Designing a minibinder for a stress-response A/B barrel domain-containing protein

Target sequence: MIRHIVFFTVPEENRDAVRKGLSGLTAIPHALKLEIGENVKKDQWGNSVDFIVYGEFENEAALAAYKADPAYDLSTRTVKPLRETRVAADFNSDTAVKAPIR

Starting binder sequence: GRELSSEELAELVRAAVARWKEHDPDHDEVPSLFGSPIRALVERGDLDLARRALREFRAYARENAPPKYQRLYRRDYRELRALYRAAAERRRRQ

The predicted pose of the binder on its target:
Amino acid sequence: MIRHIVFFTVPEENRDAVRKGLSGLTAIPHALKLEIGENVKKDQWGNSVDFIVYGEFENEAALAAYKADPAYDLSTRTVKPLRETRVAADFNSDTAVKAPIR
Amino acid sequence: GRELSSEELAELVRAAVARWKEHDPDHDEVPSLFGSPIRALVERGDLDLARRALREFRAYARENAPPKYQRLYRRDYRELRALYRAAAERRRRQ
């Protein structure tokens, strides 16, 4: 299973437009779970994430299909001029170190 | 959901890349659009299709990578090529 995580920083004047642009991602099939979160706790270093895209995908093929959807293109093109930074990471949960289950 | 065939993945990527080329002059997302399906093809053992997709990415990068993203394209290409080569070597030894 692939965990797809994207962090955005966004100037305050653009937050509503970015929220709307990111919400379009939820119309895309292929994810087992897809959530657009707003950060509830700013970090202590002065740089803060404003929005989080969290997705769960069965495999690389599902993630590839999600990224290839026209609505992904539209959302990314809409958000790109409005956001400041975007940091993305994917990991395979099958090979991740996990807490023990009791 | 219905799992995509390897041929469907390859064609889906071509369509997505064409939309990005038309709509995004920076082309900074294109390496990601190639990366996920190439990794999927390698995982499935569809190494002939993976090799073709890797060649397509290289050709796209040579024609279209903007100067400010050429290091990103080269990094991603090299990583995907290494993934492909490792899988091809394993098959050859089996």

The target is a stress-response A/B barrel domain-containing protein, or possibly one domain of it, and the binder has 94 residues. The site is a mostly helical stretch of the target from Glu60 to Arg86. It includes a patch of alanines (Ala61, Ala64, Ala65 and Ala68), the aromatic Tyr72, acidic Glu60 and Asp73, and basic Lys67, Arg77, Lys80, Arg83 and Arg86. The binder faces it with its first two helices and the loop between them.

Every structure and outcome described here is a computational prediction, not a measurement. Each variant makes two substitutions in the working design, the best binder so far, and is compared with it.

What happens with L4G and A16E? Binder Leu4, in a loop, only grazes target Ala65, while Ala16 in helix 1 rests on target Ala68. The variant ranks far lower and is dropped. It has no reliable modelled placement, so new contacts cannot be read. A charge may be unwelcome against a nonpolar alanine, though the flexible glycine could also contribute.

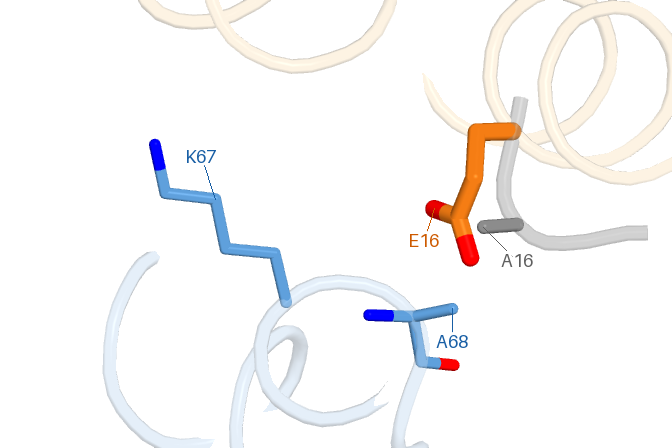
A16E near target Lys67 and Ala68, with the old side chain in gray, the new one in orange and target residues in blue. Each close-up shows one of several predicted models, with close polar atoms joined by dashes; only those that persist from model to model count as bonds in the text.

How does the binder respond to R19E and E29A? Its Arg19 hydrogen bonds to the backbone of target Ala68 and lies against Pro70. Its Glu29, in helix 2, touches and hydrogen bonds to target Tyr72 and forms a salt bridge with Arg86. Predicted affinity decreases sharply, and the working design stays. No convincing complex emerges. Alanine cannot make the polar contacts of Glu29, and a glutamate at 19 may be repelled by target Asp73.

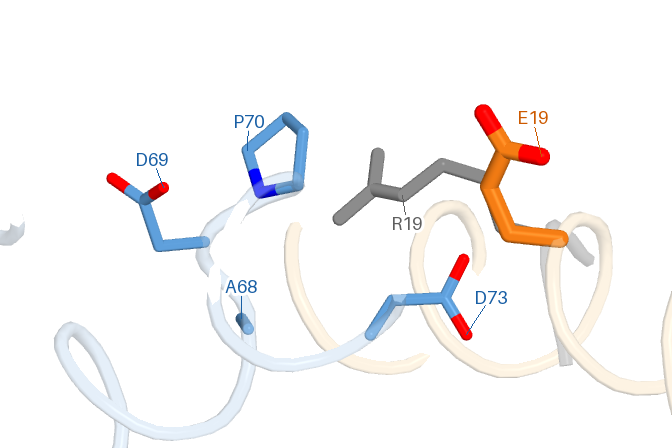
R19E beside target Ala68, Asp69, Pro70 and Asp73.

What do H23E and R39A do? Binder His23 in helix 1 leans on target Arg77, and Arg39 in helix 2 on target Glu60. This variant ranks lower. Both new residues keep those partners, and Glu23 adds a salt bridge to Arg77. Although binder Leu4 gains contact with target Ala65, helix 1 loses packing against Ala65, Ala68 and Pro70, which may outweigh the new charge pair.

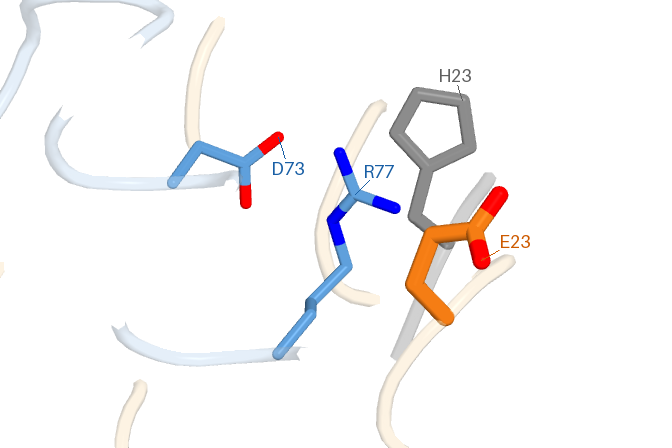
H23E with target Asp73 and Arg77.

What follows from W20N and E29Y? Binder Trp20 in helix 1 spreads across target Tyr72, Asp73 and Thr76, and Glu29 links target Tyr72 and Arg86. The result ranks far lower, with no dependable binding position. Asparagine covers much less surface than tryptophan, and tyrosine has no charge to offer Arg86, so either change could be responsible.

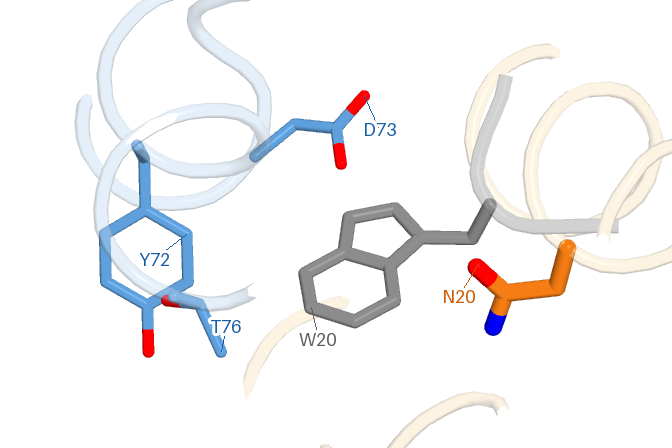
W20N with target Tyr72, Asp73 and Thr76.

How do W20M and S36T fare? The first again replaces the binder's ring on target Tyr72, Asp73 and Thr76, and the second adds a methyl group to Ser36, which touches target Ala64 from helix 2. Predicted affinity decreases greatly, and the starting sequence remains the working design. The binder's position becomes uncertain. Flexible methionine may be a poor stand-in for a broad, rigid ring, but this pair does not separate the two effects.

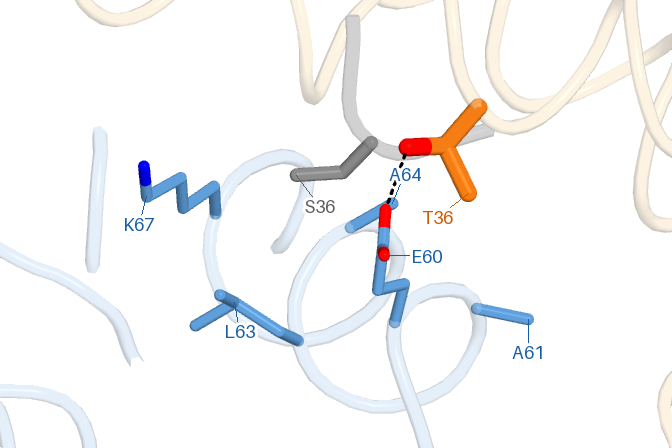
S36T among target Glu60, Ala61, Leu63, Ala64 and Lys67.

What about D28Q and P37A, both in helix 2? Binder Asp28 forms a salt bridge with target Lys80, and Pro37 sits against target Ala64. Predicted affinity increases, and both substitutions enter the working design. Gln28 hydrogen bonds to target Arg83 and lies along Arg86, while Ala37 hardly reaches Ala64. Binder Leu33 now meets that alanine and Ser36 hydrogen bonds to target Glu60, although Leu12 and Trp20 lose some packing. Glutamine's longer reach may help, as may a more regular helix without proline.

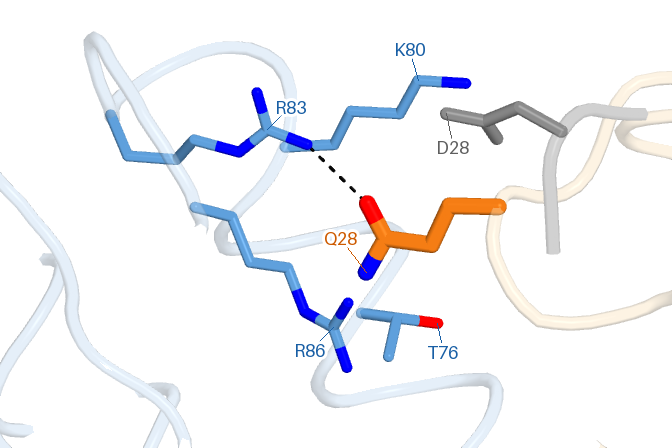
D28Q with target Thr76, Lys80, Arg83 and Arg86.

Where do V13E and Q28K lead? Binder Val13 in helix 1 has no consistent target partner, whereas Gln28 engages target Arg83 and Arg86. The variant ranks far lower and cannot be placed with confidence. Lysine probably meets repulsion from the two arginines, and glutamate at 13 might disturb the binder's own fold.

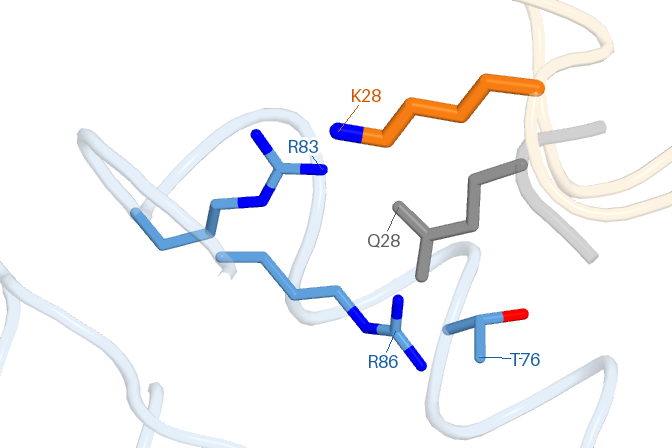
Q28K near target Thr76, Arg83 and Arg86.

What is the effect of L9A and H27M? Binder Leu9 in helix 1 covers target Ala61, and His27 in the loop touches target Thr76. There is a large decrease in predicted affinity, and no trustworthy arrangement of the complex. Alanine may be too short to reach the target's alanine patch, while methionine gives up a polar ring in a largely polar neighborhood.

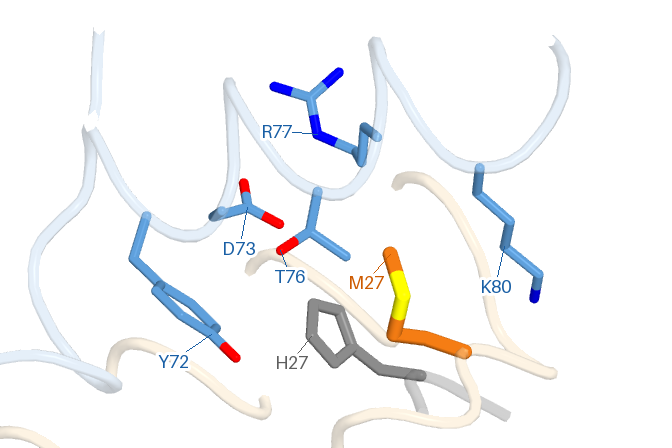
H27M with target Tyr72, Asp73, Thr76, Arg77 and Lys80.

How does the ranking respond to A16L and Q28E? Binder Ala16 contacts target Ala68, and Gln28 contacts target Arg83 and Arg86. The pair ranks lower. Leu16 reaches target Ala68 and Asp73, and Glu28 forms a salt bridge with Arg83. Binder Arg19, however, leaves target Ala68 and Pro70 to pair with Asp73, against which Trp20 no longer packs. The bulkier leucine may be displacing its neighbors.

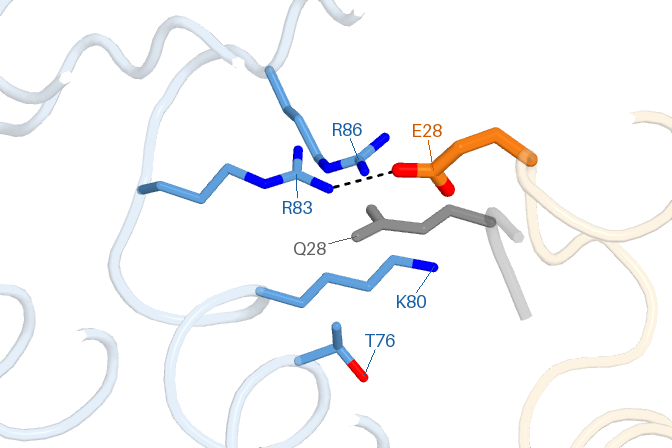
Q28E with target Thr76, Lys80, Arg83 and Arg86.

What comes of L9I and D24E? Binder Leu9 rests on target Ala61, and Asp24 in the loop pairs with target Lys80. Predicted affinity decreases. Both interactions survive, and binder Leu12 even regains target Ala65, so the contacts do not explain the decline.

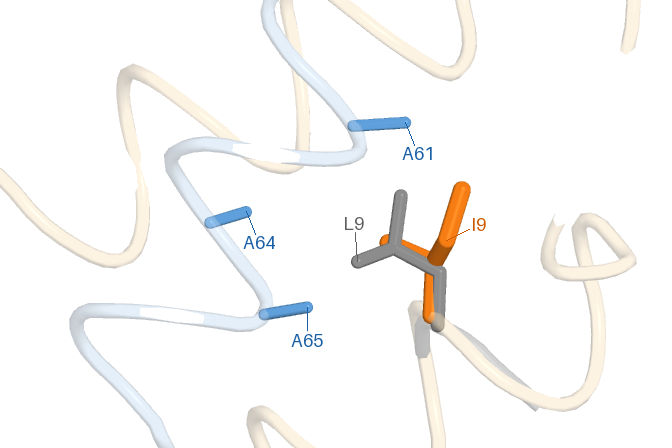
L9I beside target Ala61, Ala64 and Ala65.

And if the substitutions are L9K and E29G? These replace the binder's leucine on target Ala61 and its glutamate at target Tyr72 and Arg86. The variant ranks far lower, leaving the binding geometry unresolved. Likely costs are a charge on the alanine patch and a glycine that both removes side-chain contacts and loosens helix 2.

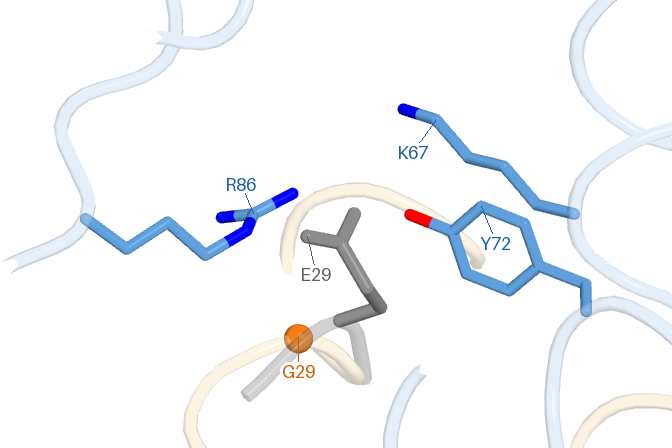
E29G with target Lys67, Tyr72 and Arg86.

What changes with R19L and A40S? Binder Arg19 touches the target's Ala68 backbone and Pro70, and Ala40 in helix 2 fits against target Glu60 and Ala61. Predicted affinity decreases steeply, and the model settles on no clear placement. Leucine's side chain cannot hydrogen bond, and polar serine may suit the close packing at 40 less well than alanine.

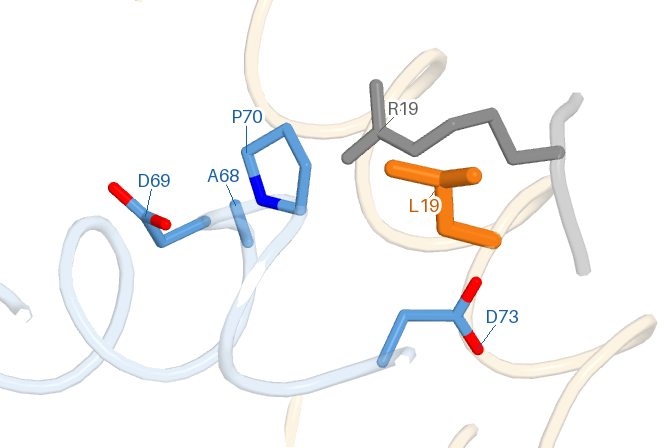
R19L near target Ala68, Asp69, Pro70 and Asp73.

How do the adjacent substitutions R39N and A40F compare with the working design? Binder Arg39 now has both packing and a salt bridge with target Glu60, and Ala40 touches target Glu60 and Ala61. The variant ranks lower. Asn39 still touches Glu60 without the charge pairing, and Phe40 contacts only Ala61. These losses may count for more than the gains elsewhere, where binder Leu12 meets target Ala65 and Arg19 pairs with target Asp73.

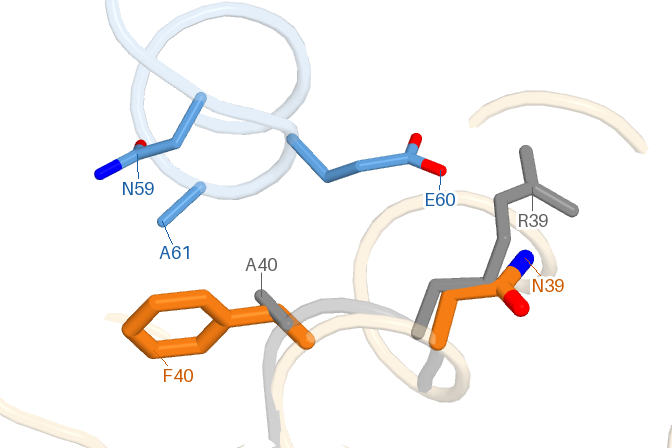
A40F and R39N with target Asn59, Glu60 and Ala61.

What results from R19N and E29M? The binder's arginine contacts target Ala68 and Pro70, and its glutamate bonds to target Tyr72 and Arg86. Predicted affinity decreases. Asn19 hydrogen bonds to target Asp73 instead, and Met29 lies against Tyr72 and Arg86 with neither hydrogen bond nor salt bridge. Binder Asp24 also loses its bridge to target Lys80. Filling the space appears to replace only part of what the charged residues supply.

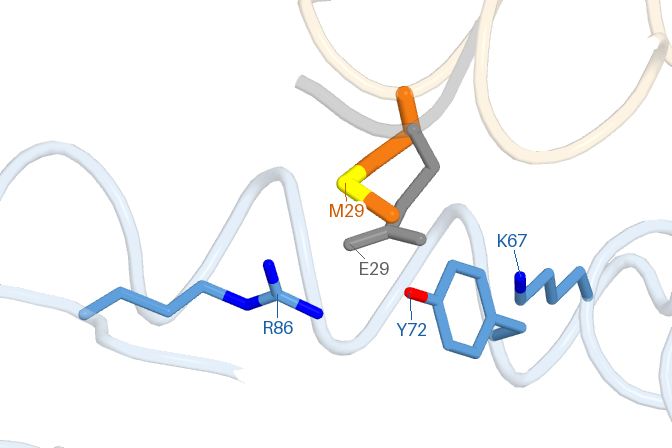
E29M with target Lys67, Tyr72 and Arg86.

What do L12S and R19Y bring? Binder Leu12 in helix 1 only brushes target Ala65 and Ala68, while Arg19 holds the target's Ala68 backbone and touches Pro70. This design ranks lower. Ser12 scarcely meets Ala68, and Tyr19 turns to target Asp73 and Arg77. Binder Leu4 and Leu9 gain contacts on the alanine patch, but Trp20 loses its packing on Asp73. The missing backbone hydrogen bond is one plausible cost.

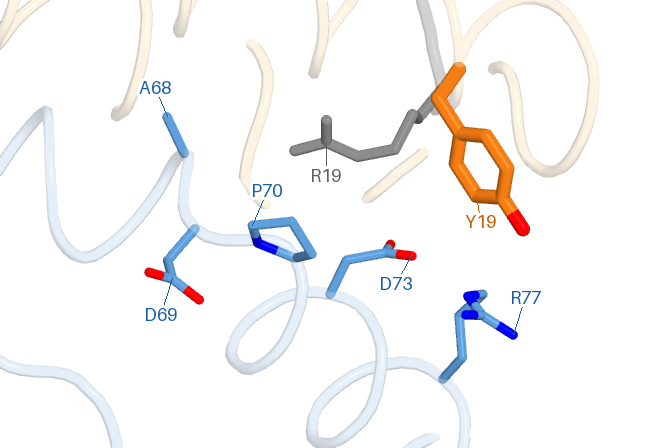
R19Y among target Ala68, Asp69, Pro70, Asp73 and Arg77.

How do V13S and A16V affect the binder? Its Val13 makes no lasting target contact, and its Ala16 sits on target Ala68. Predicted affinity decreases. Neither new residue holds a contact, and although binder Leu4 and Leu12 gain packing, Arg19 loses target Pro70, Gln28 its hydrogen bond to Arg83, and Glu29 its packing on Tyr72. Branched valine at 16 may change how helix 1 sits, though Ser13 could share the blame.

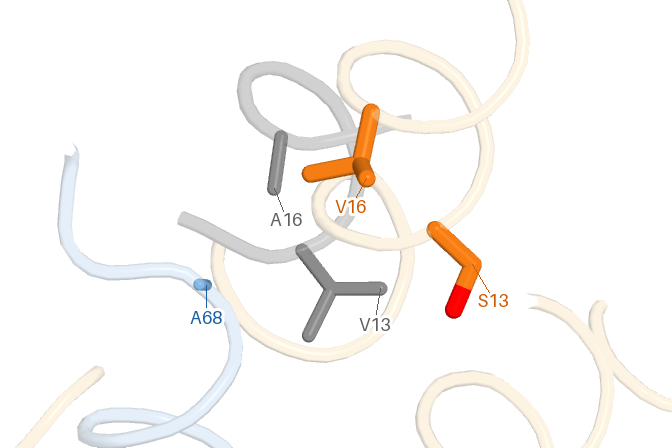
A16V and V13S with target Ala68.

What happens with H23T and S36T? Binder His23 now makes only a glancing contact with target Arg77, and Ser36 hydrogen bonds to target Glu60 and touches Ala64. The variant ranks far higher and becomes the working design. Thr23 rests against Arg77, while Thr36 nestles among target Glu60, Leu63 and Ala64 and hydrogen bonds to Lys67. Binder Leu9 and Leu12 gain contacts on the alanine patch and Asp26 meets target Lys80, though Asp24 loses its bridge to that lysine and Trp20 its packing on target Asp73.

Threonine offers a methyl group beside its hydroxyl, which probably suits these partly polar surfaces. Neither substitution can take sole credit. S36T also appeared alongside W20M, which suggests that the earlier drop came from losing tryptophan or from the different surrounding sequence.

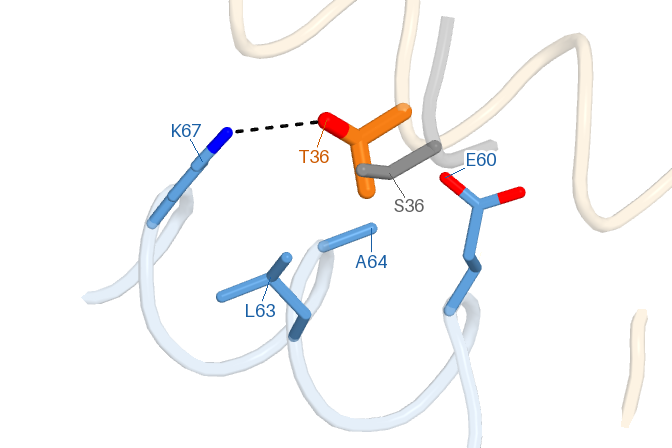
S36T with target Glu60, Leu63, Ala64 and Lys67.

What is the effect of W20R and A88V? Binder Trp20 now hydrogen bonds to target Asp73, and Ala88 in helix 4 has no regular target contact. Predicted affinity decreases, so neither is kept. Arg20 forms a salt bridge with Asp73 and a hydrogen bond with target Thr76, while Val88 finds no partner. Binder Asp26 and Gln28 both lose their bonds to target Arg83, with Gln28 switching to Lys80. That rearrangement may cost more than the arginine adds.

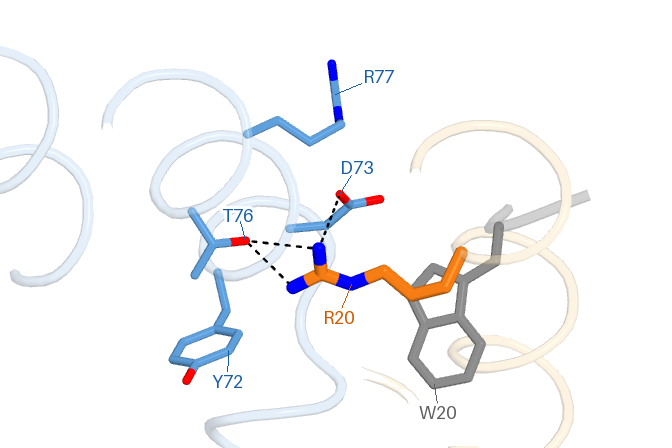
W20R near target Tyr72, Asp73, Thr76 and Arg77.

The best design carries H23T, D28Q, S36T and P37A. It ranks far higher than the start, and its interface is predicted with confidence.

Final binder sequence: GRELSSEELAELVRAAVARWKETDPDHQEVPSLFGTAIRALVERGDLDLARRALREFRAYARENAPPKYQRLYRRDYRELRALYRAAAERRRRQ

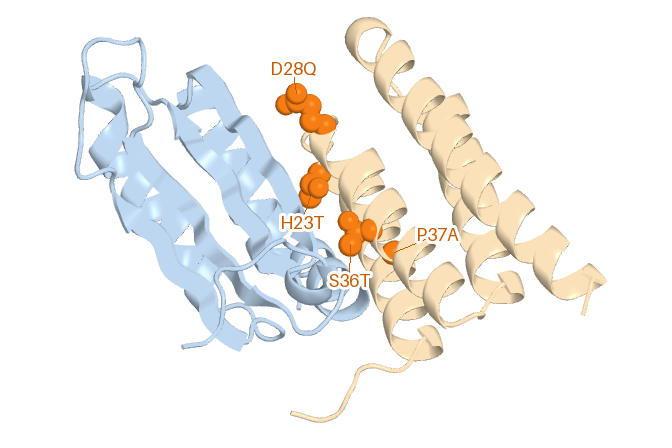
The whole final complex, with the target in pale blue, the binder in pale orange and side chains that differ from the start as orange spheres.

The predictions favor a binder that covers the target's alanine patch with nonpolar side chains: leucines at 9, 12 and 33, and small alanines at 16 and 40. They favor the threonine pair at 23 and 36, facing target Arg77 and the surface from Glu60 to Lys67, and glutamine at 28 for target Arg83 together with alanine at 37.

Around this packing, the preferred polar contacts are specific. Binder Arg19 reaches the target's Ala68 backbone and Asp73, Trp20 hydrogen bonds to that same aspartate, and Glu29 joins target Tyr72 and Arg86. Binder Arg39 pairs with target Glu60, and Asp26 with target Lys80 and Arg83. Binder Ser32 and Tyr69 hydrogen bond to target Lys67 and Lys80 respectively, though like Asp26 and Leu33 they were never varied.

Because the substitutions came in pairs, these single-position preferences are inferences. The predictions argue against charges at binder positions 9 and 16, lysine at 28, extra bulk at 16 or 40, and replacing Arg19, Trp20 or Glu29. They also favor preserving the existing contacts over adding a salt bridge that disturbs them.